# A nanobody against a fungal CFEM domain-containing protein

The starting design was a nanobody (VHH) directed at a CFEM domain-containing protein from leotiomyceta. The target sequence may represent only one domain.

Target: MKFSTTMIAIAAAGLASAQLPNVPRCSINCFVSALTSDGCSQLLDFKCHCQKPELVTTITPCVEAACGYNDRVSVSNIVVAQCSSAGHPIDIPPVATKA

Starting design: QVQLVETGGGLVQAGGSLRLSCAASGNIFRIYLMGWYRQAPGKQRELVAAILSSGIIRYADSVQGRFTISRDNAKNAVYLQMNSLTPEDTAVYFCNAVLLDDPSTNDLYEYWGQGTQVTVSS

Predicted complex (target, then binder):
């Protein structure tokens, strides 16, 4: 019986399962706070988060308060890229340059 | 390069209590969240409790008032005290952390433990 049963589930334990590369540090608390409150099964599961209508509306005010303009643009770009990669592209309004 | 190890699961009668522990080890620069998710057979994994580095604590509605999350920053450890357990709490409980593991990058990673079984008998 060579049926591997392979319990390939092994691949999950203790290893990173998701990542947000190159995120501005000013935004990290915004991500962890917003993404823990939308009911998704993993914090960095953008297949789930990108289907939540409140993703942008929850993160945007936090990032506006915590980050400067260039970092806000970076966050917007990262979220757009993550959602596109997850198969659920979204539109994000342009980051305000000035009030 | 970061490992999360859970302990404390087991079999308990309804109304009983268990305390889960999880410690993170390896290349850790800064932890932003540690917490617990659970998965019952045939169900999606769900957040049970999380404690953020900011001090914010979040609980699933189904455990609010019965479960308490706490942490020991010196040990990079998180604990879940589970009181008033019911059969609906039966699941595999996974420790979870979100962190930077390299001071030279801003790559935010999510790590998972292997899970520990909690079984609540009626």
């Amino acid at each position: 019986m060579k049926f591997s049963t392979t319990m390939i589930a092994i691949a999950a334990a203790g290893l990173a399962s998701a990542q947000l590369p190159n995120v501005p540090r000013c935004s990290i608390n915004c991500f962890v706070s917003a993404l823990t409150s939308d009911g998704c099964s993993q914090l960095l599961d953008f297949k789930c988060h990108c289907q939540k209508p409140e993703l942008v509306t929850t993160i945007t005010p936090c990032v506006e308060a915590a980050c400067g303009y260039n970092d806000r643009v970076s966050v917007s770009n990262i979220v757009v890229a993550q959602c596109s990669s997850a198969g659920h592209p979204i539109d994000i309004p342009p980051v305000a340059t000035k009030a | 390069q970061v490992q999360l190890v859970e302990t404390g699961g087991g079999l308990v009668q309804a109304g009983g209590s268990l305390r889960l522990s999880c410690a993170a080890s390896g290349n850790i620069f800064r932890i932003y969240l540690m917490g617990w998710y659970r998965q019952a057979p045939g169900k999606q994994r769900e957040l049970v409790a999380a404690i953020l580095s900011s001090g914010i604590i979040r609980y699933a509605d189904s455990v609010q008032g019965r479960f308490t999350i706490s942490r020991d920053n010196a040990k990079n450890a998180v604990y879940l005290q589970m009181n008033s357990l019911t059969p609906e709490d039966t699941a595999v409980y996974f420790c979870n952390a979100v962190l930077l593991d390299d001071p030279s990058t801003n790559d935010l990673y999510e790590y998972w433990g292997q899970g520990t079984q909690v079984t609540v008998s009626s």

All structures and outcomes here were computed, and none was measured in a laboratory. Residues are numbered sequentially along each chain, rather than by an antibody scheme.

The nanobody's third binding loop, CDR3, lay along an extended stretch of the target. Binder Asn106, Leu108 and Glu110 paired backbone to backbone with residues from target Ser17 to Val23, and Glu110 also reached the target loop at Gln42 to Leu44. CDR1 and CDR2 covered the target's helical surface from Arg25 to Thr36, with framework residues lending support.

Each step was compared with the working design, the best found up to that point. All substitutions were in the binder.

## 1. S53E+P103V+L108A

The S53E+P103V+L108A variant's engagement with the target likely faded. Glu53 gained a hydrogen bond to target Asn29, and Val103 and Ala108 kept their backbone bonds, but packing on target Ser41 and Leu43 was lost elsewhere. Alanine may have filled the space beside target Ile28 less well than leucine, although its effect was not isolated.

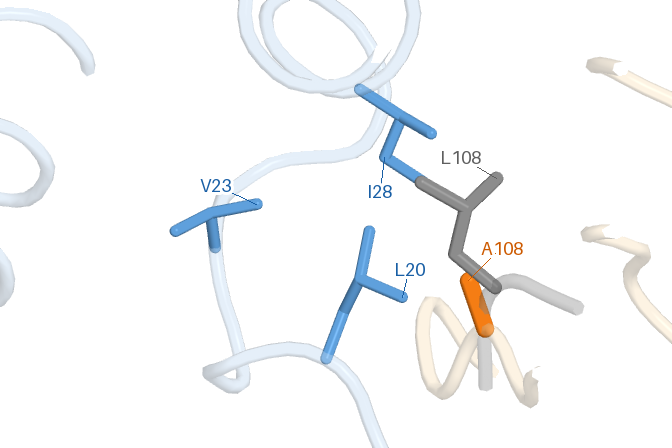
L108A beside target Leu20, Val23 and Ile28, with the old side chain gray, the new one orange and target residues blue. In every panel, a dashed line is a polar contact in that particular model; the text goes by what most predictions agree on, which may be fewer bonds.

## 2. L100F

In predicted binding, the L100F variant was severely impaired. Leucine had rested against target Arg25 and Ile28, whereas phenylalanine retained only Ile28. Binder Asn106 also stopped packing against that arginine. The rigid ring probably suited this surface less well than a smaller, branched side chain.

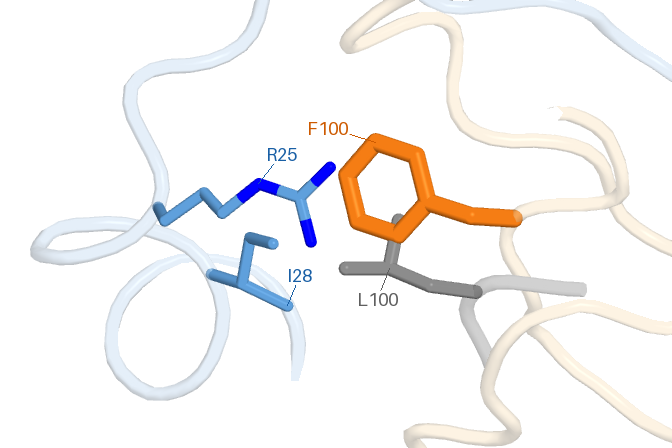
L100F with target Arg25 and Ile28.

## 3. L108M+Y109F+E110F

L108M+Y109F+E110F appeared highly detrimental to modelled binding. The variant could not be placed reliably, so its contacts were unknown. The substitutions removed polar groups that had bonded Tyr109 to target Gln19 and Glu110 to the backbone of target Leu43 and Leu44, a plausible cost.

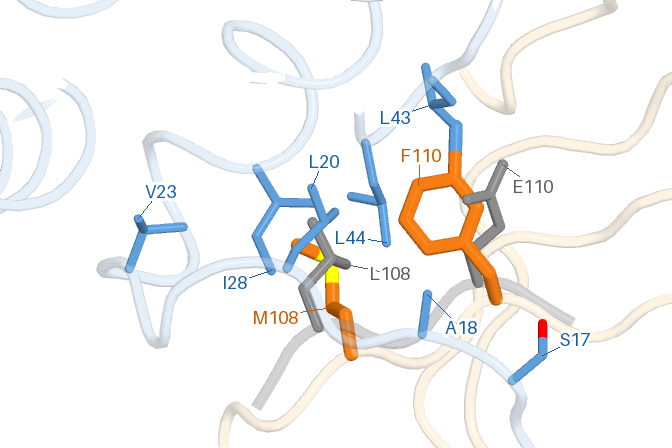
E110F and L108M with target Leu20, Ile28, Leu43 and Leu44.

## 4. L108R

The binder with L108R was expected to bind far less avidly than the working design. No dependable pose emerged. Leu108 had combined a backbone bond to target Leu20 with packing against target Ile28, and a long, charged side chain was probably a poor match for these nonpolar surroundings.

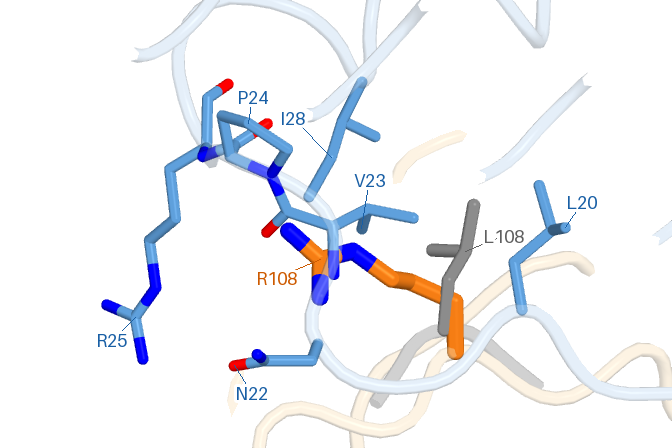
L108R laid onto the earlier design's pose, near target Leu20, Val23, Arg25 and Ile28.

## 5. L108M+Y109S+E110K

L108M+Y109S+E110K yielded a binder predicted to grip the target much less firmly. Its placement was again uncertain. Glutamate can accept hydrogen bonds from backbone amides, as Glu110 presumably did at target Leu43 and Leu44, whereas lysine's charged group cannot. The other substitutions may also have contributed.

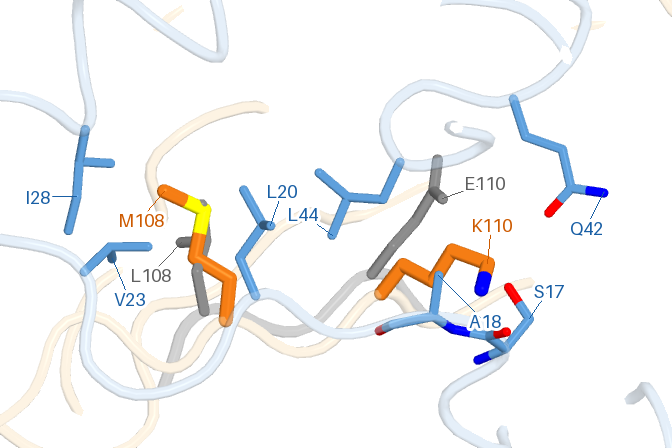
E110K and L108M laid onto the earlier design's pose, near target Ser17, Ile28, Gln42 and Leu44.

## 6. L100F+D107Q

With L100F+D107Q, predicted engagement fell sharply. Phe100 retained both of leucine's partners this time. Asp107 had touched target Pro21 and bonded to the backbone of target Asn22, but Gln107 lay against target Gln19 instead, and binder Asn106 lost its backbone pairing. Because L100F was already costly alone, the share due to D107Q was unclear.

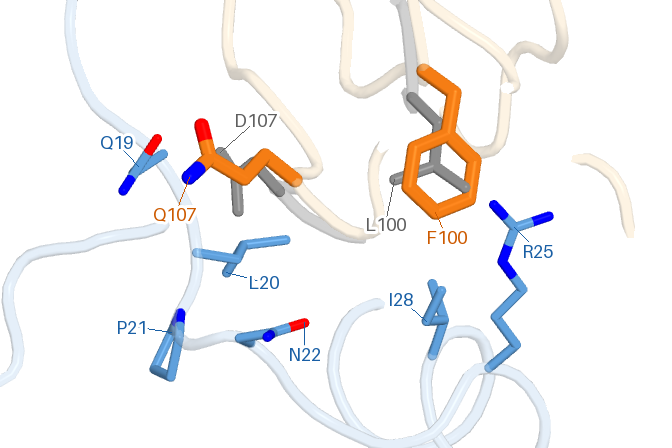
D107Q and L100F with target Gln19, Pro21, Asn22, Arg25 and Ile28.

## 7. N106E+Y111I

The N106E+Y111I variant was greatly impaired in computed binding. Asn106 had formed hydrogen bonds with target Asn22, Val23 and Arg25, while Glu106 merely grazed Asn22. Ile111 only brushed target Ala16, where tyrosine had packed. The longer glutamate may have dislodged this part of CDR3, despite carrying a charge complementary to the nearby arginine.

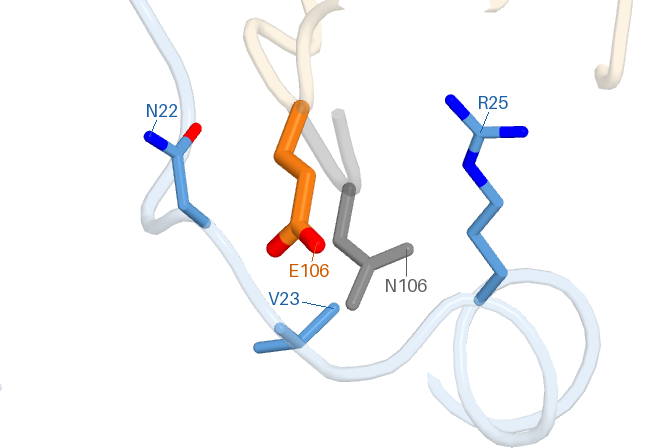
N106E with target Asn22, Val23 and Arg25.

## 8. L52V+D107E

L52V+D107E appeared very harmful to predicted binding. The shorter Val52 kept target Val32 but lost Ser33, and binder Arg58 lost its hydrogen bonds to the helix. Glu107 gave up aspartate's hold on target Pro21 and Asn22. Both substitutions preserved chemical character, suggesting that side-chain length mattered at one or both sites.

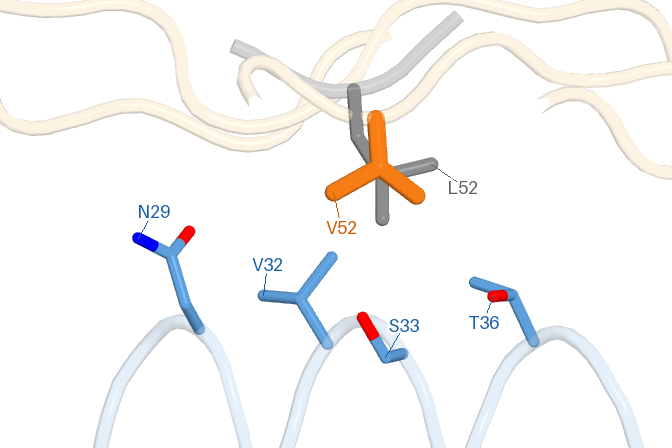
L52V with target Asn29, Val32, Ser33 and Thr36.

## 9. Y111I

The Y111I binder was expected to bind less avidly than the working design. Tyrosine had lain against target Ala16, but isoleucine found no lasting partner, and binder Asn106 lost contacts with target Asn22. The tyrosine's reach and flat shape may have helped seat the loop.

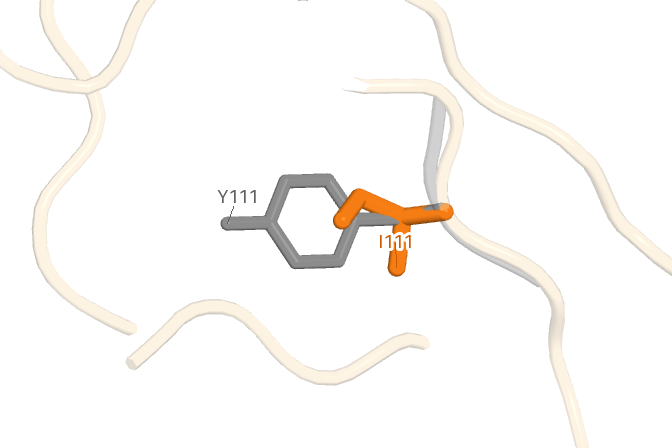
Y111I with the old binder laid onto the new pose and no target residue close enough to draw.

## 10. F29Y+N96Q

F29Y+N96Q gave a binder predicted to grip more firmly. Tyr29 kept the ring's packing against target Arg25 and added a hydrogen bond to it. Gln96 just reached target Leu43, where asparagine had made no steady contact, and binder Glu110 gained a bond to target Gln42. Neither substitution could be credited alone, and both entered the working design.

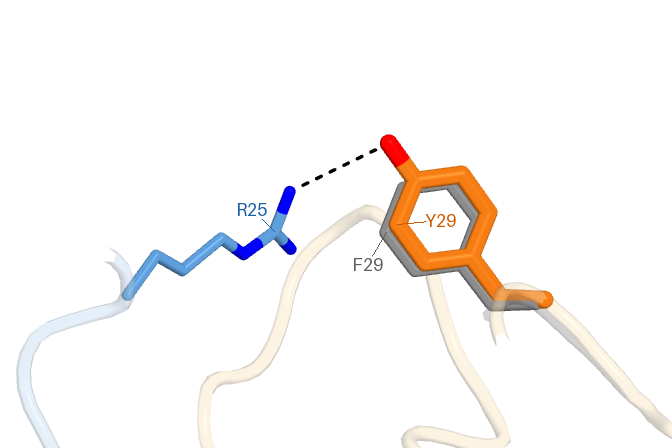
F29Y beside target Arg25, with the old binder laid onto the new pose.

## 11. L33G

The L33G variant's engagement likely intensified, according to the prediction. Glycine gave up leucine's contacts with target Val32 and Thr36, while binder Val98 now settled against Val32. Removing the side chain may have let neighbouring surfaces fit together better. L33G was carried forward.

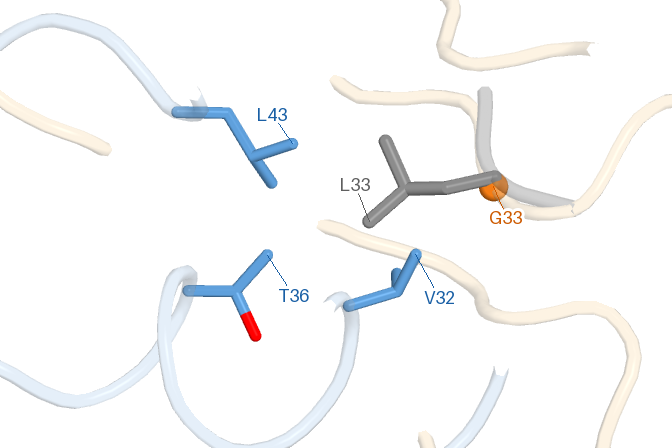
L33G with target Val32, Thr36 and Leu43.

## 12. Y29F+T105N

In modelled binding, the Y29F+T105N variant was essentially unchanged. Phe29 packed against target Arg25 in place of tyrosine's hydrogen bond, and binder position 105 kept its backbone bond to the same arginine. The hydroxyl thus seemed dispensable here, unless T105N offset its loss. The working design was retained.

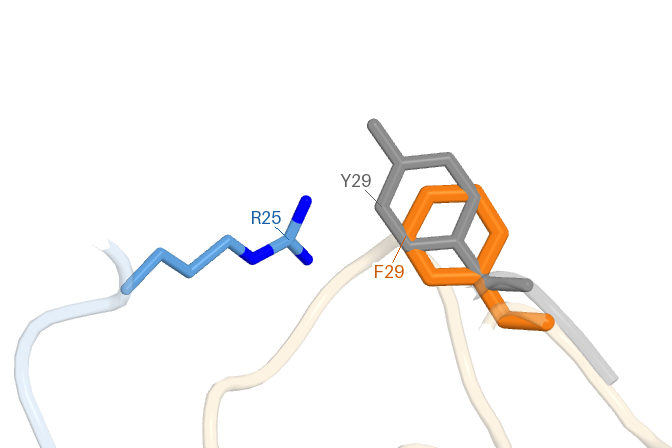
Y29F beside target Arg25.

## 13. R58K+S104D+T105N

R58K+S104D+T105N appeared largely inconsequential for predicted binding. Lys58 kept the bond to the backbone of target Ser33 but lost those to the side chains of target Ser33 and Thr36, suggesting that these were not essential. Asp104, like serine, only skimmed target Arg25, and Asn105 preserved its backbone bond. None of these substitutions was kept.

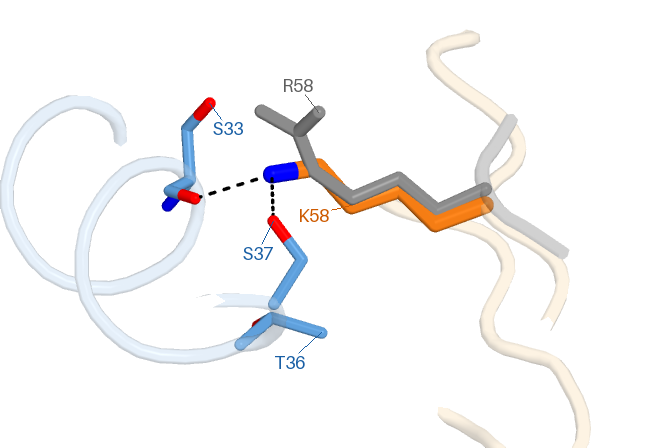
R58K with target Ser33, Thr36 and Ser37.

## 14. I57L+T105S+Y109K

The binder with I57L+T105S+Y109K was expected to bind more avidly, and it became the working design. Lys109 exchanged tyrosine's contacts with target Gln19 for packing against target Ala16, while binder Glu110 gained packing against target Ala18. Ser105 kept the backbone bond to target Arg25, and position 57 still had no steady partner. CDR3 may have seated better, but the contacts identified no single cause.

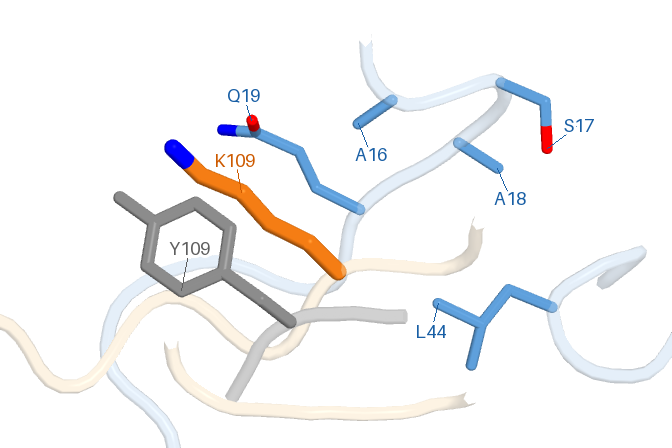
Y109K with target Ala16, Ala18 and Gln19.

## 15. L52I+L108F

L52I+L108F produced a binder with a much weaker predicted grip and no trustworthy pose. Leu52 had fitted against target Val32 and Ser33, and Leu108 against target Ile28. Both replacements were nonpolar, so shape or bulk was the likelier problem.

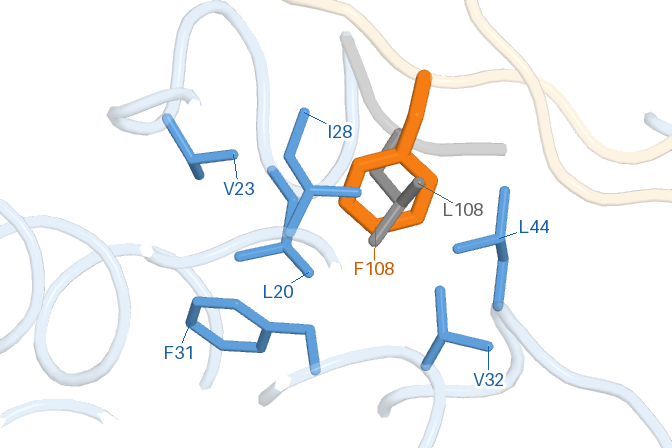
L108F with target Leu20, Val23, Ile28 and Phe31.

## 16. Y29W+E110I

The Y29W+E110I variant's modelled engagement faded markedly. Trp29 lay against target Arg25 without tyrosine's hydrogen bond. Ile110 retained some packing but lost glutamate's bonds to target Ser17, Gln42, Leu43 and Leu44. Nonpolar contact probably could not replace that network, though tryptophan may have added to the loss.

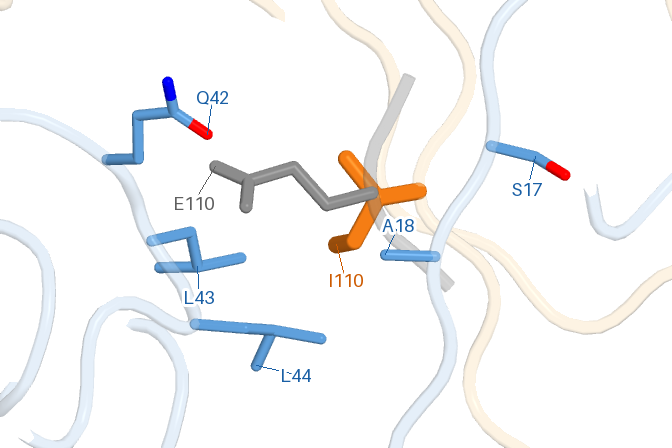
E110I with target Ser17, Ala18, Gln42, Leu43 and Leu44.

## 17. V98L+L108Y+E110W

For V98L+L108Y+E110W, computed binding was severely impaired, and the pose was too uncertain to interpret. Val98 had met target Val32 and Leu43, Leu108 had met target Ile28, and Glu110 had bonded to the target loop. Enlarging all three may have overcrowded the interface.

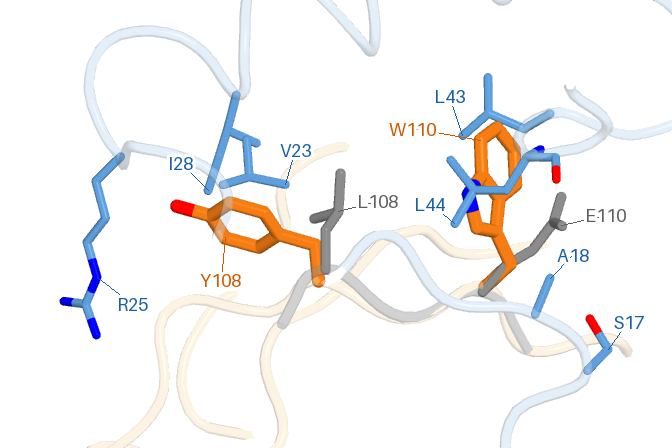
E110W and L108Y laid onto the earlier design's pose, near target Val23, Ile28, Leu43 and Leu44.

## 18. Y29R+Y32W+L52D

Y29R+Y32W+L52D appeared strongly detrimental to predicted binding. Arg29 replaced a hydrogen bond to target Arg25 with a nearby like charge. Asp52 scarcely reached target Val32, which leucine had covered, while Trp32 extended its packing from target Ile28 to include Asn29. Repulsion and lost nonpolar contact were both plausible causes.

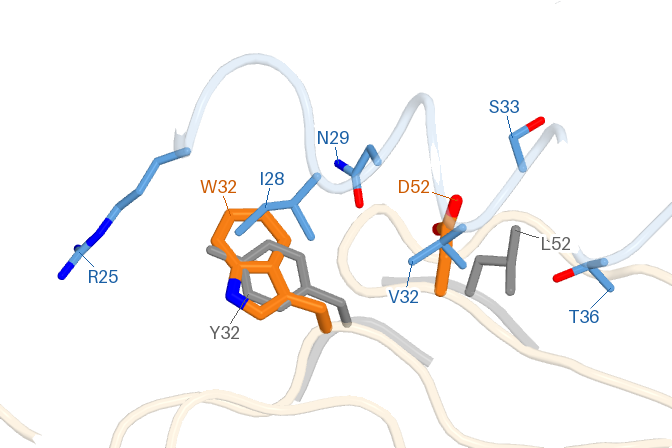
Y32W and L52D with target Ile28, Asn29, Val32 and Ser33.

## 19. Y32W+Y111W

The Y32W+Y111W binder was expected to bind far less avidly than the working design. Trp32 again added contact with target Asn29, but binder Tyr29 lost its bond to target Arg25. Trp111 kept target Leu15 and Ala16 while losing Gly14, which also lost its backbone pairing with binder Val2. The larger rings may have displaced their neighbours.

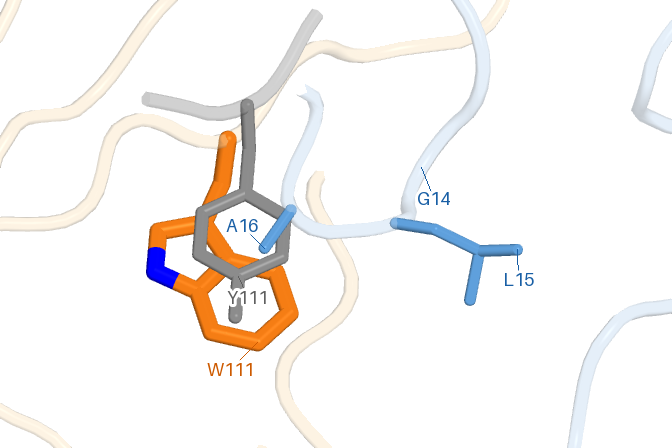
Y111W with target Gly14, Leu15 and Ala16.

## The resulting design and the target's preferences

The best design came from step 14. It carried F29Y+L33G+I57L+N96Q+T105S+Y109K and was predicted to bind far better than the start, with a confidently modelled interface.

Final design: QVQLVETGGGLVQAGGSLRLSCAASGNIYRIYGMGWYRQAPGKQRELVAAILSSGILRYADSVQGRFTISRDNAKNAVYLQMNSLTPEDTAVYFCQAVLLDDPSSNDLKEYWGQGTQVTVSS

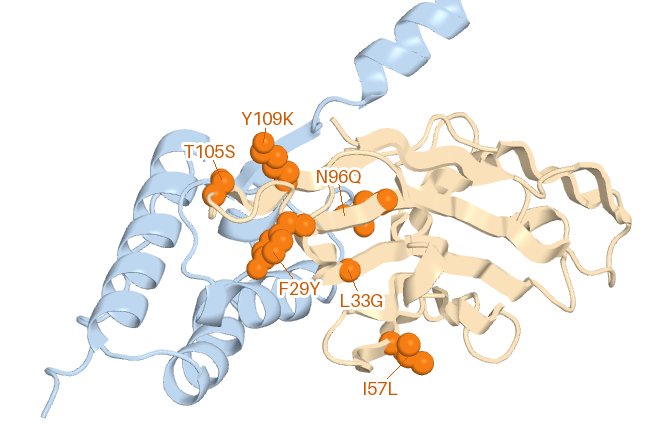
The whole final complex, with the target pale blue, the binder pale orange and side chains that differ from the start as orange spheres.

The predictions favored a CDR3 paired with the target's backbone from Ser17 to Val23. The preferred binder residues were short, polar Asn106 and Asp107, aliphatic Leu100 and Leu108 against target Ile28, Glu110 bonded to the target loop at Gln42 to Leu44, and Tyr111 beside target Ala16. Single substitutions supported the preferences at 100, 108 and 111, while the others rested on combined changes.

Against the target helix, the predictions favored tyrosine or phenylalanine at binder position 29, tyrosine at 32, glycine over leucine at 33, and leucine at 52. Binder positions 57, 58, 104, 105 and 109 allowed some variation.

The changes to avoid, by these predictions, were bulkier rings at binder positions 32, 100, 108 and 111, positive charge at 29 or 108, longer side chains at 106 and 107, and loss of the carboxylate at 110.